Reading the interface of a minibinder against a MoaD family protein

The target is a MoaD family protein from Archaeoglobaceae, possibly a single domain of it; such proteins are typically small sulfur carriers. The site spans a short helix, neighbouring strands and loops, and the C-terminal tail. Every structure and outcome here is a computational prediction, not a laboratory measurement.

Target: MIKVKFPSVFTQITKERKVEVENVKTVKELLDKLFERYPQLKERLIKDGEVTPFINIFVNGEDIRHLKGLDTELKDGDEVTFIPAISGG

Starting binder: GLKELLAKGRKIAKRYNKAKADPNVSHELMDRLYDDMRDYYVAVVGYLYSLAPDESLMSPEHRAIFREVVREEQEMMLDHARRLAARRRQ

Structure prediction before any mutation:
Amino acid sequence: MIKVKFPSVFTQITKERKVEVENVKTVKELLDKLFERYPQLKERLIKDGEVTPFINIFVNGEDIRHLKGLDTELKDGDEVTFIPAISGG
Amino acid sequence: GLKELLAKGRKIAKRYNKAKADPNVSHELMDRLYDDMRDYYVAVVGYLYSLAPDESLMSPEHRAIFREVVREEQEMMLDHARRLAARRRQ
Repeated sequence: MIKVKFPSVFTQITKERKVEVENVKTVKELLDKLFERYPQLKERLIKDGEVTPFINIFVNGEDIRHLKGLDTELKDGDEVTFIPAISGG
Repeated sequence: GLKELLAKGRKIAKRYNKAKADPNVSHELMDRLYDDMRDYYVAVVGYLYSLAPDESLMSPEHRAIFREVVREEQEMMLDHARRLAARRRQ
């Protein structure tokens, strides 16, 4: 069971600020399941086949760019948080 | 309306910031106040989206509020992420 926390700007799509997701082993698998459940979320997060730089993904408070990126492993009880990145102006 | 939401948010923020400055605050209280702040941000952003489907369609006043709320939320979530990481290293 993975705990997922959404920023306020996602809740218009998800209708919830948090959800739980089962049976995912990596951040990539988690994203795939979230996009199946919330197709409009993919439009917000993926640009030109890549995760947009305007959203950061954290696992247990650690930015996945400092881990293995989308290959970062997930364990039961882990918390994954989407945090918006402010673009300049 | 929006004025009432913002007034409630200011009260929640005072409690949150006071707790964050307290070196003896429990993780449980800090997390509850964090969730209260997240509920506030969801309520304001949700209200603004109910009036305009995206930022580009908001009035200048509402767009300024939207941008400030999202900026505040980002800072708070990053700060909370640092606290979570520190707890997991203990």

The 90-residue binder faces the site with helices 2 and 3. Each mutant is compared with the working design, the best so far, and its changes carry forward only if it improves on that design. Changed residues are always the binder's; the partners they touch are the target's.

In helix 3, Val70 grazes Val9 and Pro84, and Leu84 grazes Asn60, Gly61 and Glu79. With p.Val70Tyr + p.Leu84Ala, would binding suffer?

Result: Yes, predicted binding suffers. Tyr70 packs against Val9 and Pro84 and hydrogen-bonds to Ala85's backbone, but Ala84 loses contact and helix 2 loses packing on Lys5 and Arg17, possibly outweighing the gain.

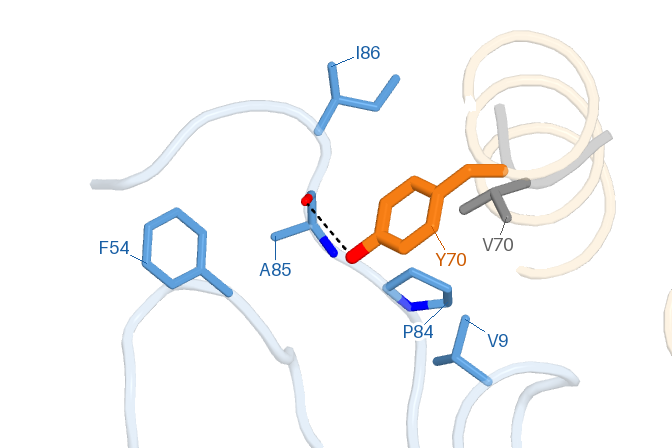
p.Val70Tyr near target Val9, Pro84 and Ala85, with the old side chain gray, the new orange and target residues blue. Here and below, any dashes link polar atoms that lie close in one sampled model; only those that persist from model to model count as bonds in the text.

Asp35 and Asp39 in helix 2 both form salt bridges with Arg17. Which way does p.Asp35Gln + p.Asp39Gln move binding?

Result: Sharply downward in the prediction, with no reliable pose. Neutral amides cannot form salt bridges, so Arg17 probably needs negative charge nearby.

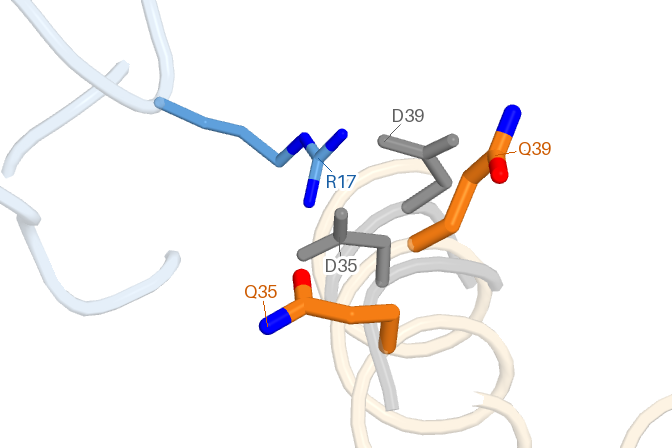
p.Asp35Gln + p.Asp39Gln beside target Arg17.

In helix 3, Glu72 has no steady partner, while Gln74 touches Ile86 and hydrogen-bonds to Pro84's backbone. Is the interaction reinforced by p.Glu72Gln + p.Gln74Glu?

Result: Yes, in the model, and this becomes the working design. Gln72 stays free; Glu74 rests on Pro84 and Ala85 and hydrogen-bonds to Ile86's backbone. A carboxylate suits a backbone NH, a plausible explanation, though neither change is tested alone.

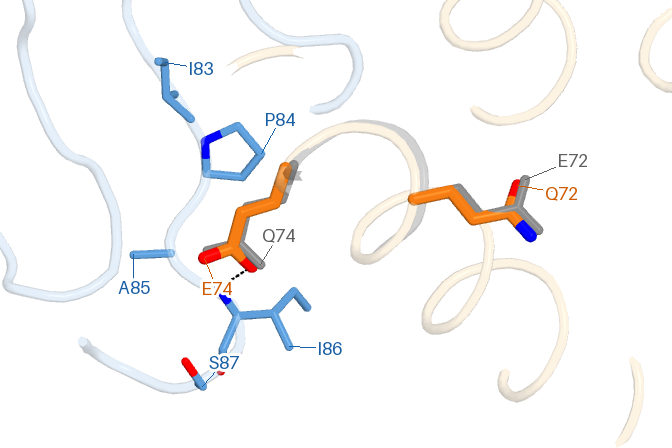
p.Glu72Gln + p.Gln74Glu with target Pro84, Ala85 and Ile86.

Glu73 in helix 3 lies against Pro7, Ser8 and Pro84, hydrogen-bonding to Ser8's side chain and backbone; Leu84 makes only glancing contacts. What is the impact of p.Glu73Ser + p.Leu84Met?

Result: Strongly negative, the model predicts, and placement becomes uncertain. Serine probably cannot reproduce glutamate's hold on Ser8, though Met84 may contribute.

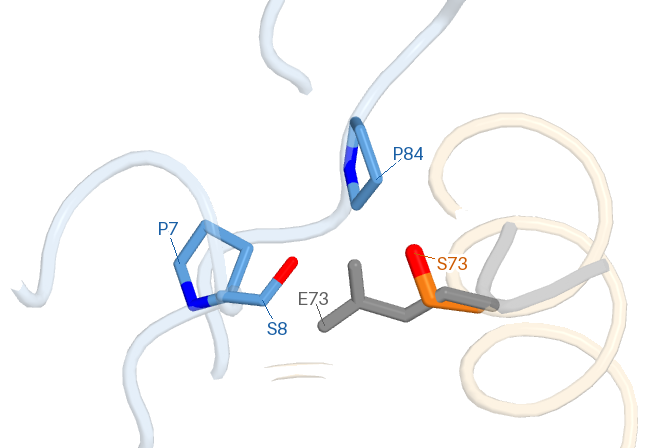
p.Glu73Ser overlaid on the earlier pose, with target Pro7, Ser8 and Pro84.

In helix 2, Val42 touches Ser8 and Thr11, and Tyr49 touches Gln12. In helix 3, Val70 meets Pro84 and Ile86, and Arg71 brushes Ile86. Does p.Val42Ala + p.Tyr49His + p.Val70Ala + p.Arg71Ile strengthen or weaken the complex?

Result: It weakens the modelled complex. His49 and Ile71 keep similar contacts, but Ala42 shifts to Arg17, Ala70 loses Pro84, and packing on target Val9 fades. Reduced hydrophobic cover may be responsible.

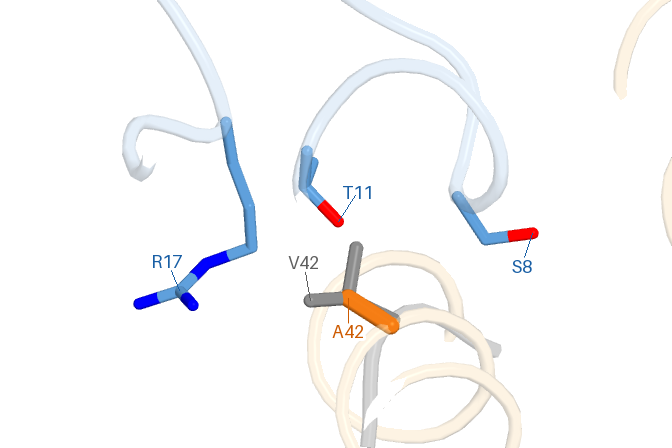
p.Val42Ala with target Ser8, Thr11 and Arg17.

Asn17 in helix 1 has no steady partner; Val42 and Glu73 meet Ser8, and Glu74 holds the tail. With p.Asn17Asp + p.Val42Asp + p.Glu73Tyr + p.Glu74Tyr, would binding suffer?

Result: Yes, predicted binding suffers badly. The binder shifts: Asp42 bonds to Ser8 and Arg17, Tyr73 moves to Ile83, and Tyr74 reaches Asn56, Phe58 and Asp63. These contacts apparently cannot replace the glutamates' backbone hydrogen bonds.

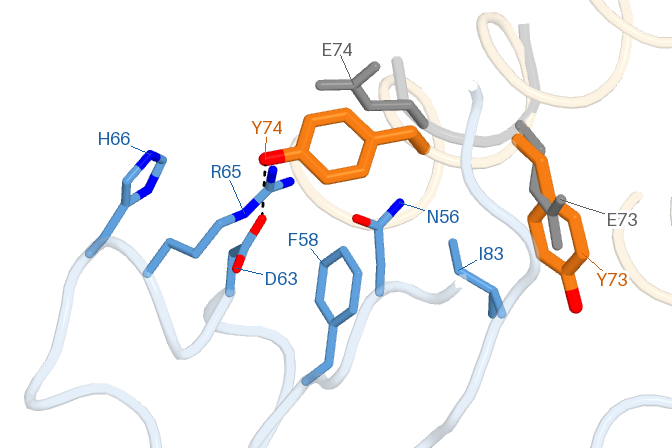
p.Glu73Tyr + p.Glu74Tyr with target Asn56, Phe58, Asp63 and Ile83, the old binder overlaid on the new pose.

Consider Glu73, hydrogen-bonded to Ser8, by itself. Which way does p.Glu73Ala move binding?

Result: Steeply downward by prediction, leaving no dependable pose. This single change isolates Glu73, whose carboxylate probably anchors the start of the target's helix.

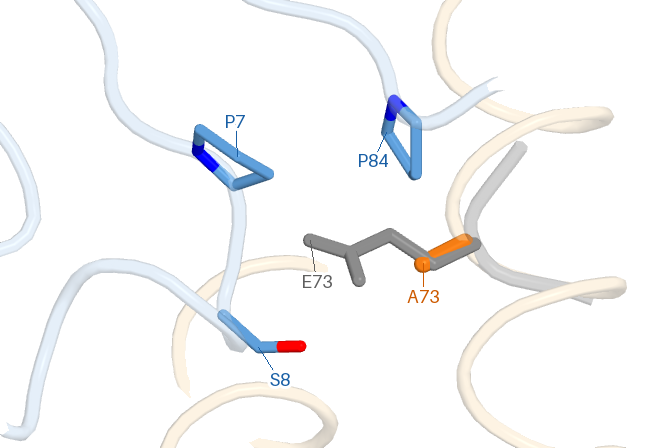
p.Glu73Ala overlaid on the earlier pose, with target Pro7, Ser8 and Pro84.

Pro53, in a loop, grazes Gln12; Arg71 and Leu84 touch lightly, and Glu73 holds Ser8. Is the interaction reinforced by p.Pro53Phe + p.Arg71Gln + p.Glu73Gln + p.Leu84Trp?

Result: No, it is predicted to be severely undermined, without a trustworthy pose. Glutamine keeps Glu73's length, hinting that charge matters, but the accompanying changes cloud that inference.

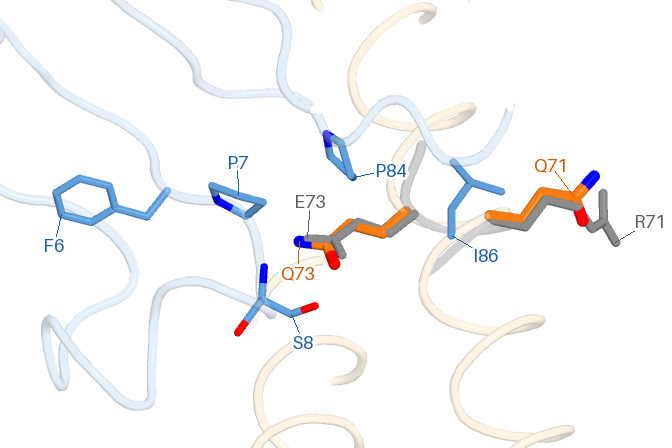
p.Arg71Gln + p.Glu73Gln overlaid on the earlier pose, with target Ser8, Pro84 and Ile86.

Val42 sits on Ser8 and Thr11. In helix 3, Arg67 and Arg71 brush Ile86, and Leu78 covers Phe58 and Ile83. What is the impact of p.Val42Tyr + p.Arg67Trp + p.Arg71Ile + p.Leu78Asp?

Result: Negative, as modelled. Tyr42 hydrogen-bonds to the backbone of Phe6, Pro7 and Glu16, and Trp67 leans on Ile86. However, Asp78 scarcely reaches its hydrophobic partners, a poor setting for charge, and packing on Val9 is lost; either could offset the gains.

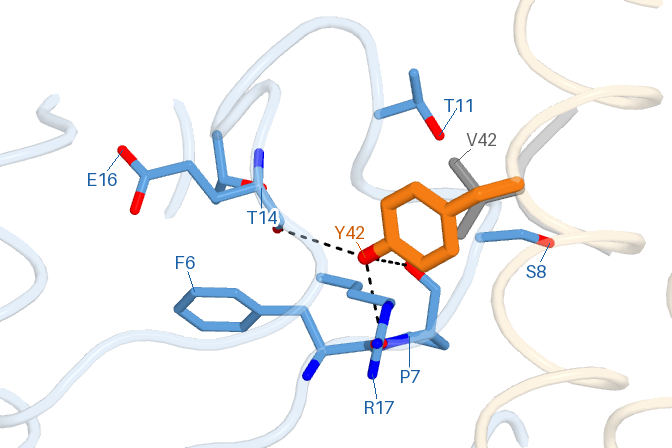
p.Val42Tyr with target Phe6, Pro7, Ser8, Thr11, Glu16 and Arg17.

Tyr41 in helix 2 skims Ser8, Tyr49 meets Gln12, Arg67 skims Ile86, and C-terminal Arg89 pairs with Glu62. Does p.Tyr41Lys + p.Tyr49Phe + p.Arg67Met + p.Arg89Lys strengthen or weaken the complex?

Result: It greatly weakens the predicted complex, and no pose is convincing. The contacts do not identify a culprit.

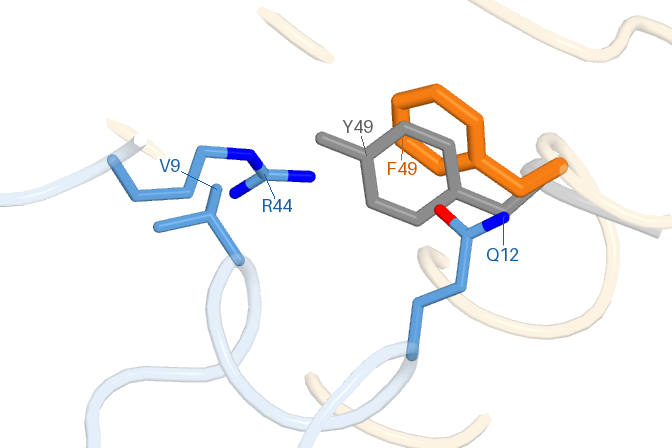
p.Tyr49Phe overlaid on the earlier pose, with target Val9, Gln12 and Arg44.

Arg38 in helix 2 hydrogen-bonds to the backbone of Phe6 and Arg17 and lies against Lys5 and Arg17. With p.Arg38Gln, would binding suffer?

Result: No, predicted binding actually improves, giving a new working design. Gln38 rests on Arg17, and binder Asp35 gains a salt bridge to Lys18. Relieving repulsion between positive charges probably outweighs the lost hydrogen bonds.

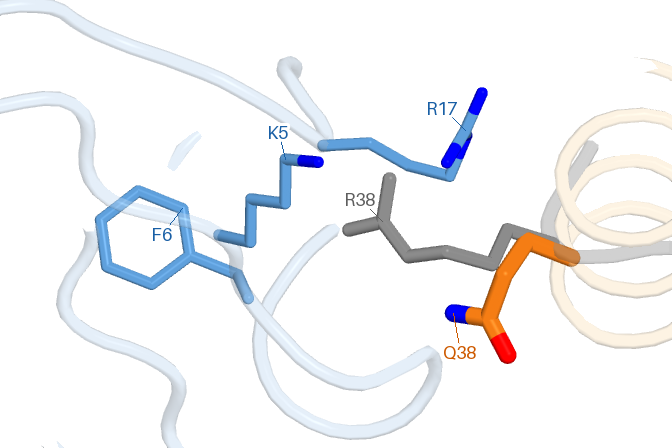
p.Arg38Gln with target Lys5, Phe6 and Arg17.

Gln38 now touches Arg17, Val45 in helix 2 covers Ser8 and Val9, and Arg71 and Glu74 meet Ile86. Which way does p.Gln38Ser + p.Val45Gln + p.Arg71Val + p.Glu74Tyr move binding?

Result: Far downward, by prediction. Ser38 keeps Arg17, but Gln45 loses Val9, and Tyr74 touches Ile83 and Ile86 without the backbone hydrogen bond. Binder Phe66 and Val70 also lose packing, so the damage may be shared.

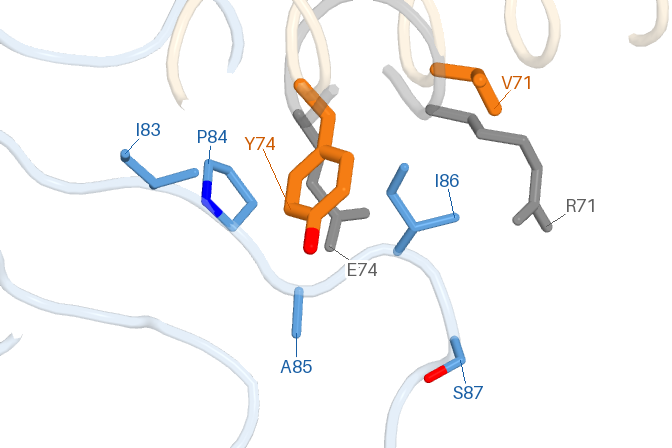
p.Arg71Val + p.Glu74Tyr with target Ile83, Pro84 and Ile86.

Lys3 and Arg15 in helix 1 lack steady partners, Glu74 bonds to Ile86, and Ala81 in helix 3 sits on Phe58 and Gly61. Is the interaction reinforced by p.Lys3Glu + p.Arg15Glu + p.Glu74Tyr + p.Ala81Pro?

Result: No, it is heavily undermined in the model. Tyr74 again lacks the backbone bond, and Pro81 and the helix end lose contacts with the Asn60–Glu62 loop. Proline may additionally distort the helix.

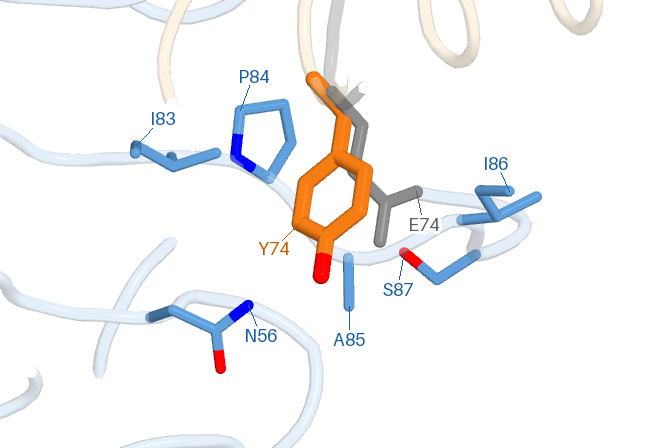
p.Glu74Tyr with target Ile83, Pro84 and Ile86.

In helix 2, Gly46 grazes Gln12 and Tyr49 lies against it. What is the impact of p.Gly46Ile + p.Tyr49Ser?

Result: Very negative, the model predicts. Ser49 hydrogen-bonds to Gln12, while Ile46 has no steady partner. These modest differences do not explain so large a drop.

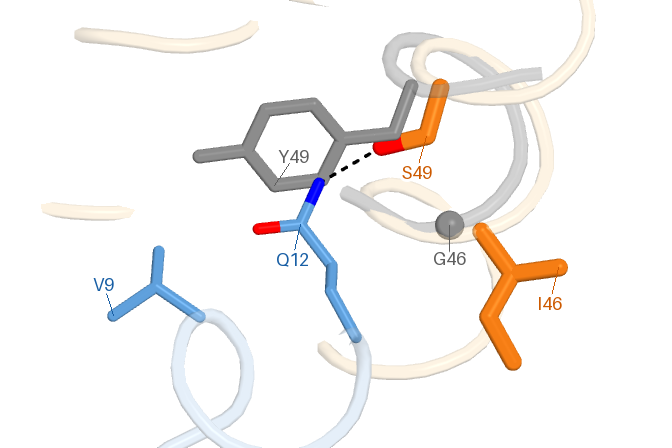
p.Gly46Ile + p.Tyr49Ser with target Val9 and Gln12.

Val45 covers Ser8 and Val9, and Ala85 in helix 3 touches Gly61. Does p.Val45Met + p.Ala85Gly strengthen or weaken the complex?

Result: It weakens the computed complex. Met45 keeps the same partners, while Gly85 only skims Asn60 and Gly61. Glycine's lost packing and poor helix propensity may contribute.

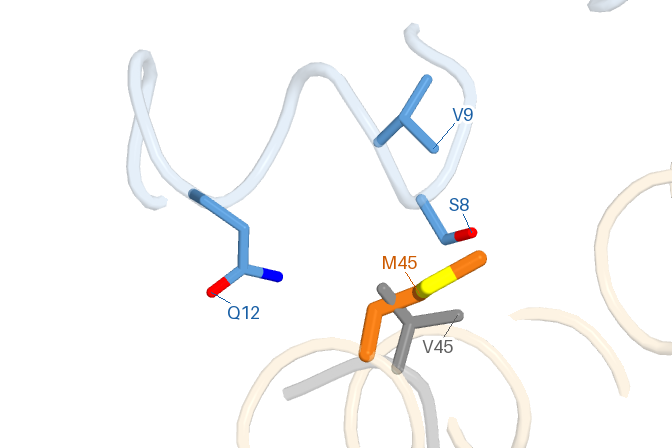
p.Val45Met with target Ser8, Val9 and Gln12.

Glu4 in helix 1 has no steady partner. With p.Glu4Lys, would binding suffer?

Result: No, predicted binding holds steady, and the change is not kept. Lys4 also stays clear of the target, presumably making its charge unimportant.

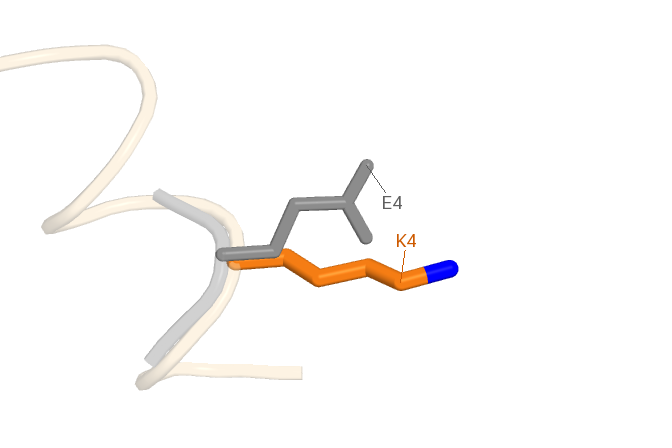
p.Glu4Lys, with no target residue near enough to draw.

Glu4 and Ile12 in helix 1 and Asp54 in a loop lack steady partners; Tyr41 skims Ser8. Which way does p.Glu4Lys + p.Ile12Leu + p.Tyr41Phe + p.Asp54Glu move binding?

Result: Upward in the prediction, and all four changes enter the working design. Phe41 still only skims Ser8, the others stay free, and binder Met77 loses Pro7. The contacts leave the gain unexplained.

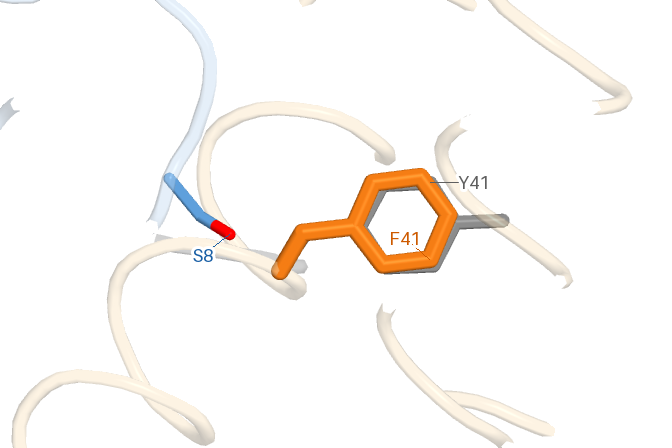
p.Tyr41Phe beside target Ser8.

Tyr49 still lies against Gln12. Is the interaction reinforced by p.Tyr49Thr?

Result: No, it is expected to stay about the same, so tyrosine remains. Thr49 hydrogen-bonds to Gln12, perhaps compensating for lost packing. The ring appears dispensable, which casts suspicion on Ile46 in the earlier Ser49 mutant without settling the matter.

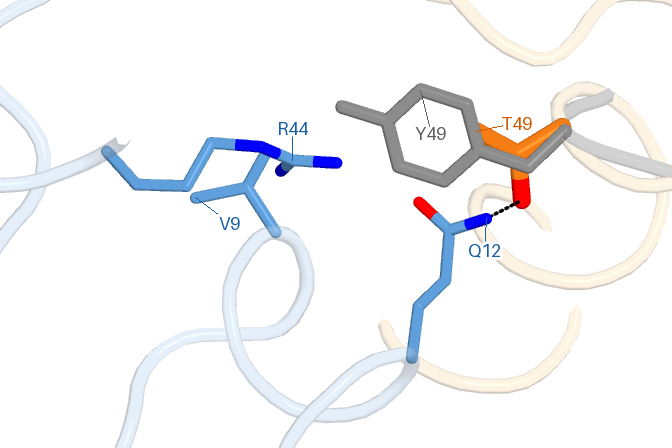
p.Tyr49Thr with target Val9, Gln12 and Arg44.

Ala81 sits on Phe58 and Gly61. What is the impact of p.Ala81Thr?

Result: Negligible, as modelled, so alanine stays. Thr81 keeps Gly61 and hydrogen-bonds to Glu79, but it loses Phe58, and neighbouring binder residues lose Asn60 and Gly61. Gains and losses probably cancel.

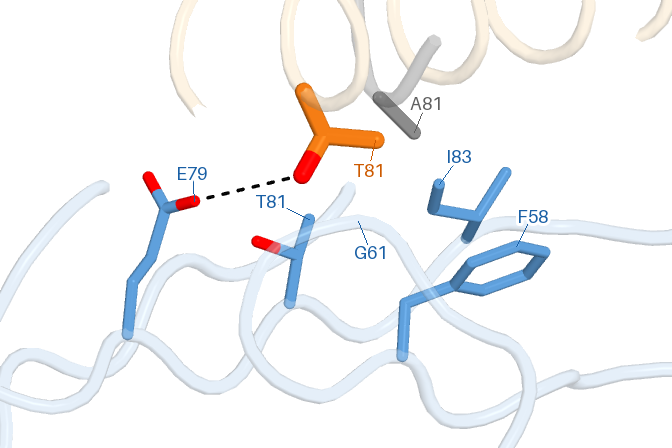
p.Ala81Thr with target Phe58, Gly61 and Glu79.

The best design carries p.Glu4Lys + p.Ile12Leu + p.Arg38Gln + p.Tyr41Phe + p.Asp54Glu + p.Glu72Gln + p.Gln74Glu. It is predicted to bind far better than the start, with a confidently modelled interface.

Final binder: GLKKLLAKGRKLAKRYNKAKADPNVSHELMDRLYDDMQDYFVAVVGYLYSLAPEESLMSPEHRAIFREVVRQEEEMMLDHARRLAARRRQ

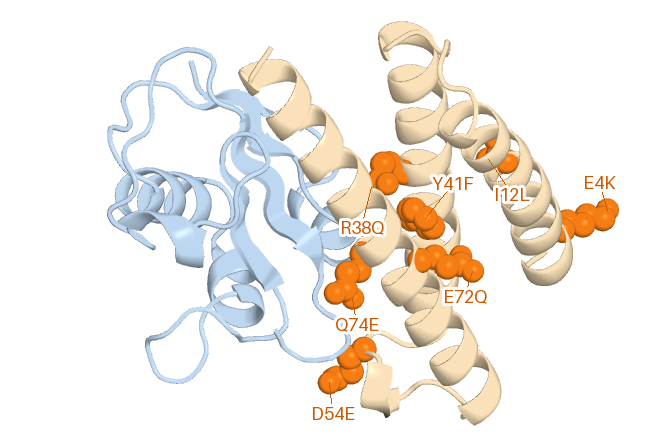
The final complex, target pale blue and binder pale orange, with side chains that differ from the start as orange spheres.

The predictions favor a binder with well-placed acidic anchors. Glu73, hydrogen-bonded to target Ser8, has the clearest support. Glu74 holds the backbone of target Ile86, and Asp35 and Asp39 face the target's basic Arg17–Lys18 patch, where neutral glutamine at binder position 38 is preferred to arginine.

Around these anchors, the modelled interface uses hydrophobic packing: binder Val42, Val45 and Phe66 on the target's Ser8–Thr11 stretch, Val70 on its Pro84 and Ile86, and Met77 and Leu78 on its Ile83–Phe58 surface. Small side chains at binder positions 81 and 85 fit against target Gly61, and binder Arg89 pairs with target Glu62. Threonine is tolerated at binder positions 49 and 81.

The predictions argue against replacing Glu73, neutralizing both aspartates or putting positive charge at 38. Less certainly, since these changes come in combinations, they disfavor tyrosine at 74, polar residues at 45 or 78, bulk at 46, and proline or glycine toward the end of helix 3.